Substitutions in a nanobody against an EAL domain-containing protein

The target, an EAL domain-containing protein from Ligilactobacillus: MYRYFIQPIFNKYKGSLVGYEMLIREYVNGHWRLPQCFSAIPKQVQSELLVTVAQKLSRKIGFVYFNLTWEQFLDNEFAQILIKTQKEISPVTLVIEIIEEPVQSNYSFEQIIQQFNFYRQHGALITLDDVGTGINTLENIQGFLPYIFGLKFPLQNFRAEGRQEQIITELATWKKIADTNNISLVVEGVENEADDQFLDNLEISYRQGYHYGKPRLFE

The starting nanobody, numbered sequentially along its chain: QVQLVESGGGLVQPGGSLRLSCAASGFTFSYLAMGWFRQDPGKEREFVAALSPYDGETAYADSVKGRFTISRDNAKNTLYLQMNNPKPEDTAVYYCARAKNIDRFARGSFRGYWGQGTQVTVSS

All structures and binding outcomes here are computed predictions, with no experimental measurements behind them.

Round 1. Y54N/A59W/S109L is predicted to bind more tightly than the starting design. In CDR2, A59 only grazes target L34, whereas W59 lies against target R25, W32, R33 and L34. Y54 rests on target E191; the smaller N54 hydrogen-bonds to it and touches target Y210. In CDR3, L109 settles against target E101. The broad indole of W59 plausibly covers surface that alanine leaves bare, but no substitution is tested alone, so the credit belongs to the set. This design becomes the parent, on which further substitutions are made.

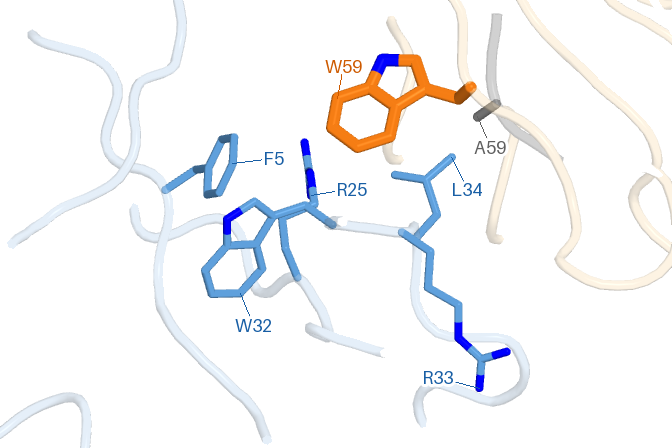
A59W beside target F5, R25, W32, R33 and L34, with the old side chain in gray, the new one in orange and target residues in blue. Each close-up shows one of several predicted models, with close polar atoms joined by dashes; a bond that most other predictions lack is treated as absent in the text.

Round 2. R104L leaves predicted binding about the same as the parent's. In CDR3, R104 forms salt bridges with target E97 and D129 and leans on target I99; leucine keeps only the nonpolar contact with I99. Burying charges means stripping water from them, so these salt bridges may yield little net gain. New contacts from binder T28 and Y31 to target A160 could also compensate. The parent keeps R104.

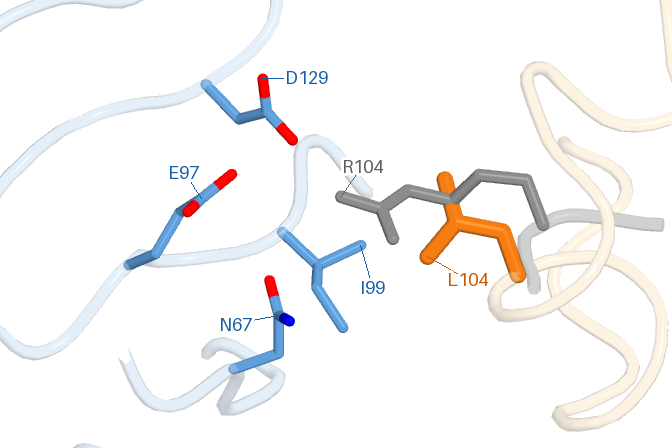
R104L with target N67, E97, I99 and D129.

Round 3. With L32I, the nanobody is predicted to bind more tightly. This CDR1 position touches target Q156 and A160 both before and after, so the differences lie elsewhere. Binder T28 gains contact with target R159, including a hydrogen bond between their backbones, and binder R111 reaches target A160, although binder Y31 leaves R159. Isoleucine branches closer to the backbone than leucine and may seat the loop more favorably. L32I is carried forward into the new parent.

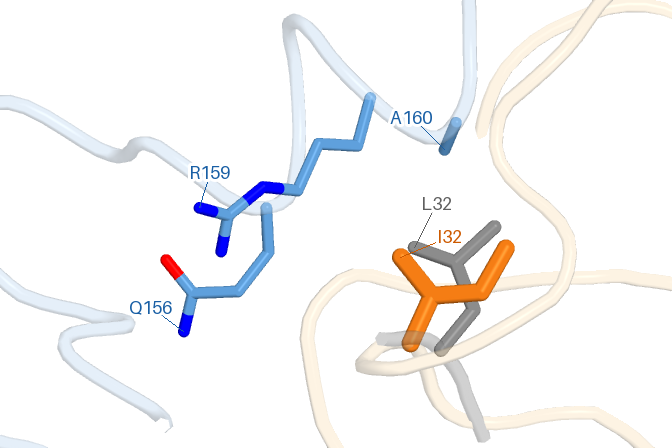
L32I with target Q156, R159 and A160.

Round 4. I32L/R98L/R107S is predicted to bind far more weakly. The variant cannot be placed reliably on the target, leaving only the parent's contacts as clues. There, CDR3 residue R98 hydrogen-bonds to the backbone of target A160, and binder R107 lies across target F38 and I99. A leucine side chain cannot donate that bond, serine is probably too short to cover that patch, and I32L undoes the previous gain. The parent is retained.

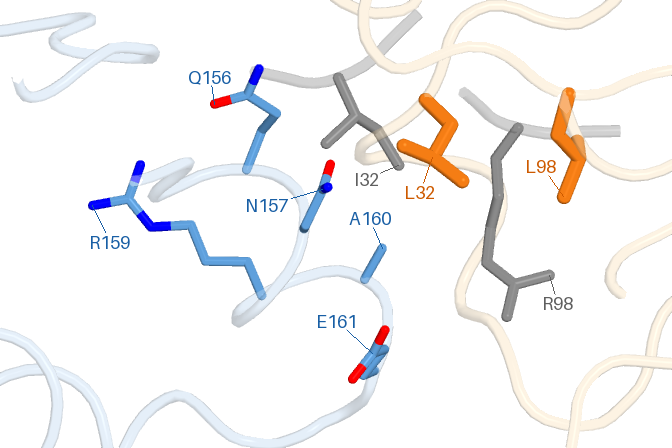
I32L and R98L with target Q156, N157, R159, A160 and E161.

Round 5. For N54L/K100R/A106G, the prediction is much weaker binding, and no dependable pose emerges. In the parent, K100 of CDR3 forms salt bridges with an acidic cluster on the target: D129, D130 and E188. Arginine keeps the charge but presents it on a wider, flat group. N54L removes a polar side chain beside target E191, and A106G removes the methyl group facing target L34 and F38. Any of these could contribute, and none is kept.

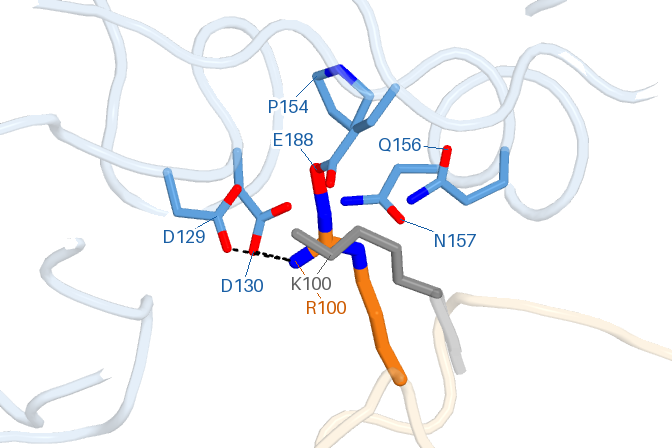
K100R with target D129, D130, P154, Q156, N157 and E188.

Round 6. K100Y on its own is predicted to bind far more weakly. The tyrosine touches target N157 and hydrogen-bonds to target E161, but the salt bridges to target D129, D130 and E188 disappear. Clustered carboxylates generally favor a positive partner, and a neutral ring with a hydrogen bond elsewhere appears to be poor compensation. K100 stays in the parent.

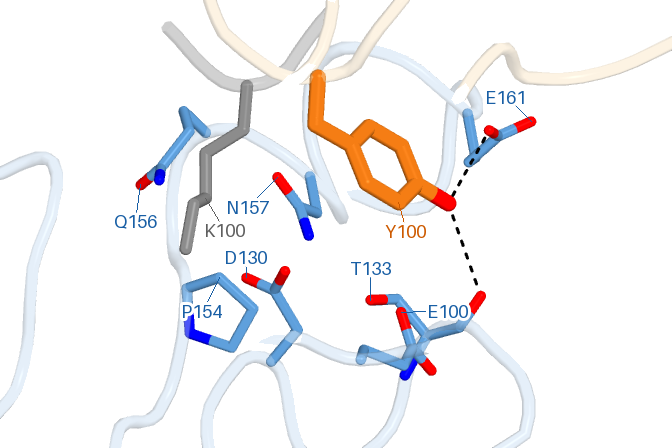
K100Y with target E100, D130, T133, P154, Q156, N157 and E161.

Round 7. T28S/S52K/K100Y is expected to bind much more weakly than the parent, and its position on the target is uncertain. T28S trims a residue that rests on target R159, while S52K puts a long, charged chain where a small CDR2 serine meets target Y210. Since K100Y alone causes a large predicted loss, the result says little about its companions. The parent is unchanged.

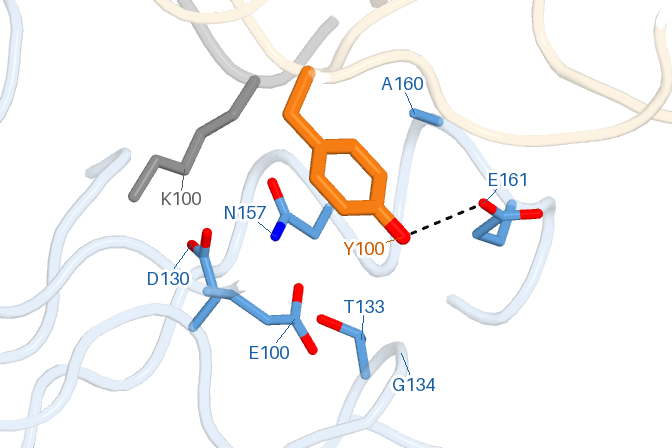
K100Y with target E100, D130, T133, G134, N157, A160 and E161.

Round 8. Predicted binding is far weaker for K100R/R104Y/G112N. Binder R100 still pairs with target D129, D130 and E188, but lacks the lysine's close packing, including that against target Q156 and N157. Binder Y104 keeps target I99 and hydrogen-bonds to D129, giving up the arginine's salt bridges and its bond to target N67. Binder position 112 makes no lasting contact in either form. Fit may matter alongside charge at position 100, though this combination cannot establish that. The parent stands.

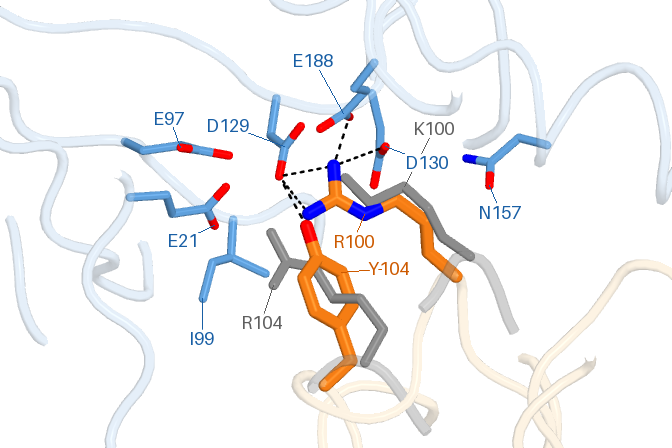
K100R and R104Y with target E21, E97, I99, D129, D130, N157 and E188.

Round 9. G26Y/F27L/R98E is predicted to bind much more weakly. In CDR1, Y26 only brushes target A160, and L27 maintains the phenylalanine's contact with it. Binder E98, however, loses both the arginine's packing and its hydrogen bond to the A160 backbone. The charge reversal may also be unfavorable near acidic target E161, although the CDR1 substitutions could share the blame. None is carried forward.

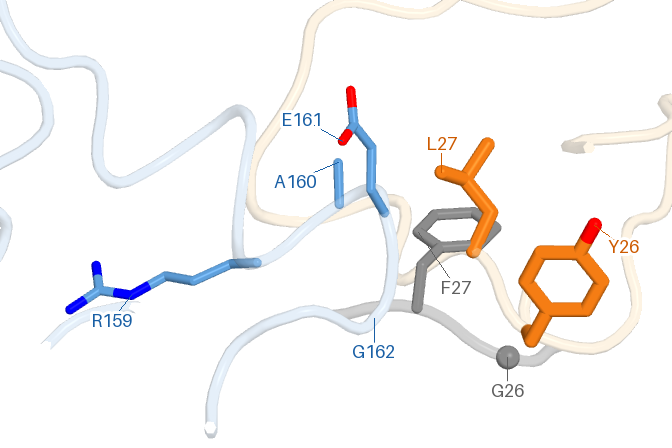
F27L and G26Y with target R159, A160, E161 and G162.

Round 10. With R98Y, the design is predicted to bind more weakly. Tyrosine still touches target A160 but no longer hydrogen-bonds to its backbone. Nearby, binder T28 loses its hold on target R159, and binder I32 parts from target Q156. This single substitution suggests that the arginine helps align the nanobody with this stretch of the target in a way that bulk alone does not. The parent keeps R98.

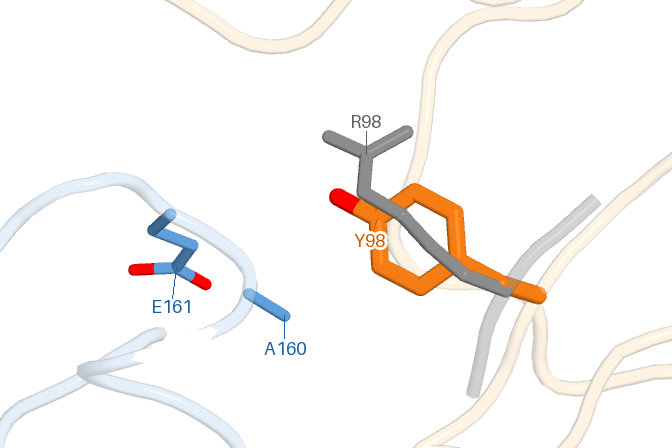
R98Y with target A160 and E161.

Round 11. S52A/N54Y/L109S gives weaker predicted binding. Binder A52 loses the serine's contact with target Y210. Binder Y54 lies against target E191 and Y210 without the asparagine's hydrogen bond to the E191 backbone, while binder S109 gains a hydrogen bond to target E101. Positions 54 and 109 revert to their starting residues with W59 still present, which hints that the first round's gain involves more than the tryptophan, but S52A confounds the comparison. The parent remains as it is.

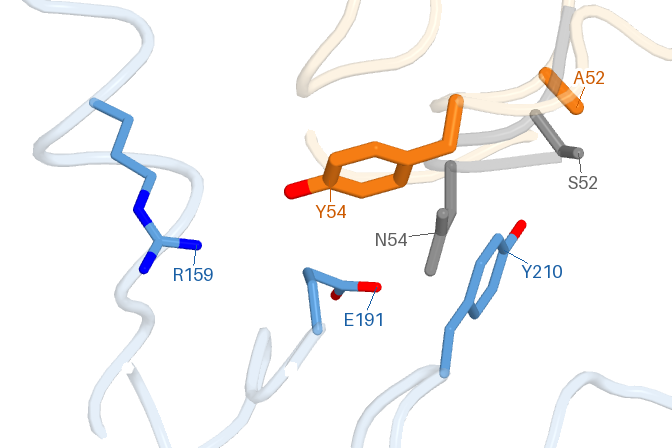
N54Y and S52A with target R159, E191 and Y210.

Round 12. S52W/N54L/K100Y is modelled as binding far more weakly. CDR2 stays in contact: W52 hydrogen-bonds to target Y210, and L54 touches target E191 and Y210, though without the bond to the E191 backbone. Binder Y100 again trades the acidic cluster for a hydrogen bond to target E161. That trade is probably enough to explain the loss, and the larger CDR2 residues do not rescue it. The variant is set aside.

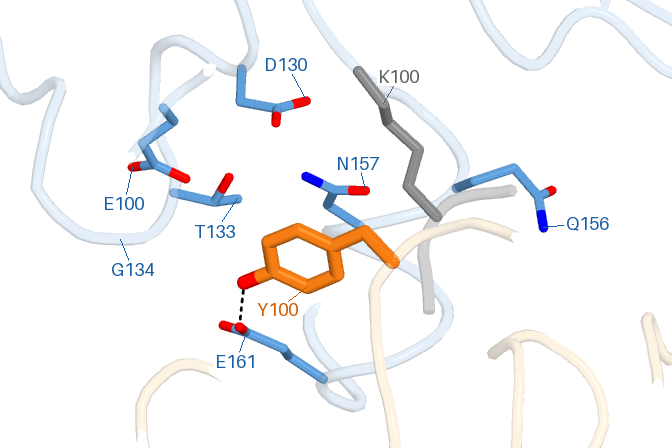
K100Y with target E100, D130, T133, G134, Q156, N157 and E161.

Round 13. The variant F27I/Y31W/D55Y is predicted to bind much more weakly. Binder I27 keeps the contact with target A160. Binder W31 touches target R159 and E191 but lacks the tyrosine's hydrogen bond to target N192, and binder Y55 reaches target K214, where the parent's D55 has no stable contact. Binder T28 also lets go of R159. The lost hydrogen bonds may outweigh the added aromatic packing, but the contacts do not clearly account for so large a drop. The parent is kept.

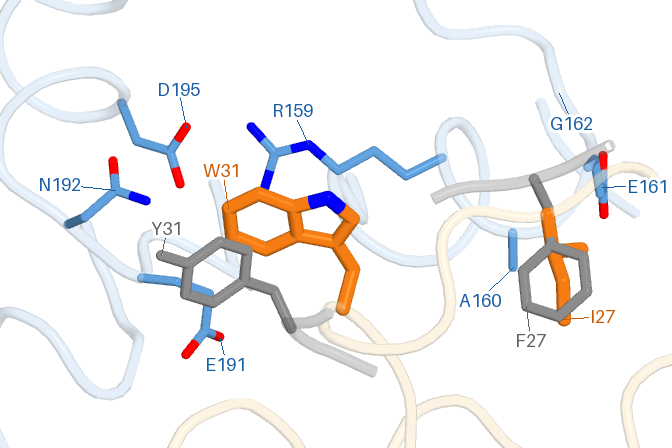
Y31W and F27I with target R159, A160, E161, G162, E191, N192 and D195.

Round 14. R104K is predicted to bind far more weakly. Lysine retains the contact with target I99 and the salt bridge to target D129, but loses target E97 and N67. Those losses alone are an inadequate explanation, because leucine makes no salt bridges and is tolerated in round 2, albeit in an earlier parent. Perhaps lysine pays for burying a charge without enough partners to offset it, a cost that leucine avoids. R104 stays.

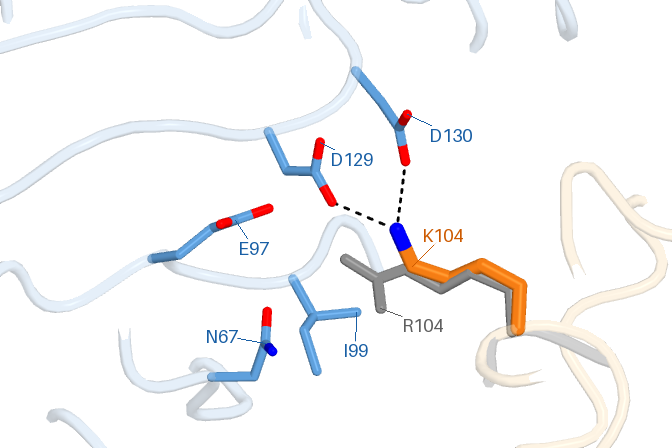
R104K with target N67, E97, I99, D129 and D130.

Round 15. For F27I/R107Q/R111K, predicted binding is much weaker, and the nanobody shifts on the target. The parent's R111, in CDR3, forms salt bridges with target E100 and E161, hydrogen-bonds to target T133 and lies against target N157 and A160. K111 holds none of these steadily. Binder Q107 keeps target F38 but loses target I99, while binder I27 still meets A160. Arginine's guanidinium can engage several partners at once, making R111K a plausible cause, though it is not isolated. The parent carries on.

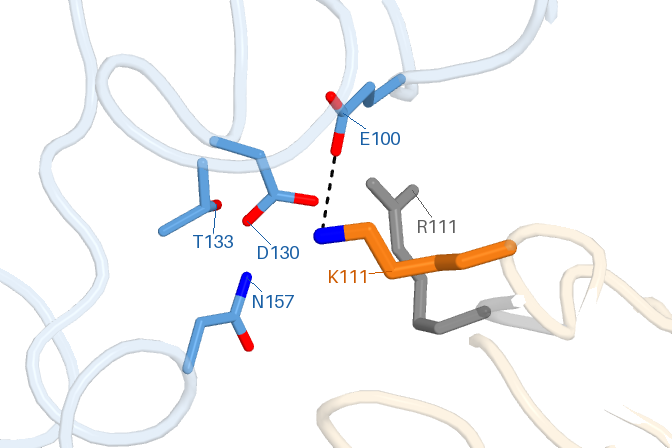
R111K with target E100, D130, T133 and N157, the old binder being superimposed on the new pose.

Round 16. Y31K/D55P/D103T is expected to bind far more weakly, and the modelled complex is too uncertain to interpret. In the parent, D103 of CDR3 forms a salt bridge with target R25 and touches target L23; neutral threonine cannot reproduce the charge pairing. Y31K removes the side chain that meets target E191 and N192, and D55P may constrain the CDR2 backbone. Their effects cannot be separated, and all are discarded.

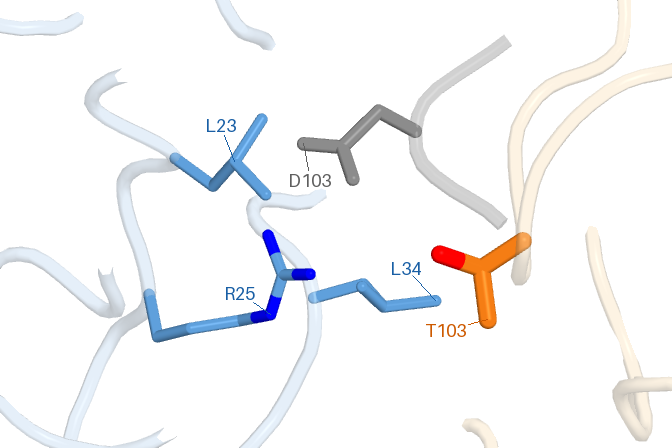
D103T with target L23, R25 and L34, the variant being overlaid on the parent's pose.

Round 17. D103W/R107D/R111S is predicted to bind much more weakly, with no trustworthy placement on the target. Judging from the parent, W103 removes the charge that pairs with target R25, and D107 brings a short carboxylate to nonpolar target F38 and I99. Binder S111 lacks the reach and charge to bridge target E100 and E161. Several CDR3 contacts are probably disrupted together, and the parent is retained.

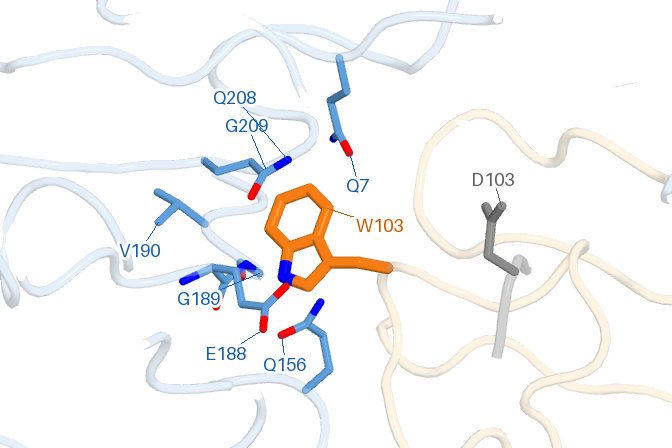
D103W with target Q7, Q156, E188, G189, V190, Q208 and G209, the variant being overlaid on the parent's pose.

The best design overall is the parent from round 3, which carries L32I/Y54N/A59W/S109L. It is predicted to bind far more tightly than the starting nanobody, and its interface is modelled with moderate confidence.

Its sequence: QVQLVESGGGLVQPGGSLRLSCAASGFTFSYIAMGWFRQDPGKEREFVAALSPNDGETWYADSVKGRFTISRDNAKNTLYLQMNNPKPEDTAVYYCARAKNIDRFARGLFRGYWGQGTQVTVSS

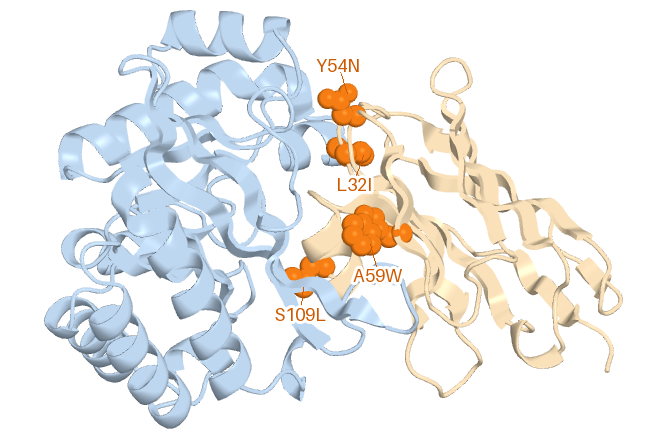
The whole final complex, with the target in pale blue, the binder in pale orange and the side chains that differ from the start as orange spheres.

The predictions favor a binder whose CDR3 meets the target's acidic residues with well-fitted positive side chains. Single substitutions support lysine over tyrosine at binder position 100, facing target D129, D130 and E188, and arginine over tyrosine at 98, bonded to the backbone of target A160. Binder position 104 accepts arginine or, in the parent tested, leucine, but fares badly with lysine. Contacts and combined substitutions suggest also keeping binder R111 between target E100 and E161, an acid at 103 opposite target R25, and binder A106 and R107 against the nonpolar target patch of L34, F38 and I99.

Outside CDR3, the predictions favor isoleucine over leucine at binder position 32, beside target Q156 and A160. With less direct support, they favor a large aromatic at 59 against target R25, W32, R33 and L34, small polar residues at 52 and 54 near target Y210 and E191, and tyrosine at 31 to bond with target N192. They argue against removing the charge at binder position 100, exchanging hydrogen bonds for bulk, and treating lysine and arginine as interchangeable.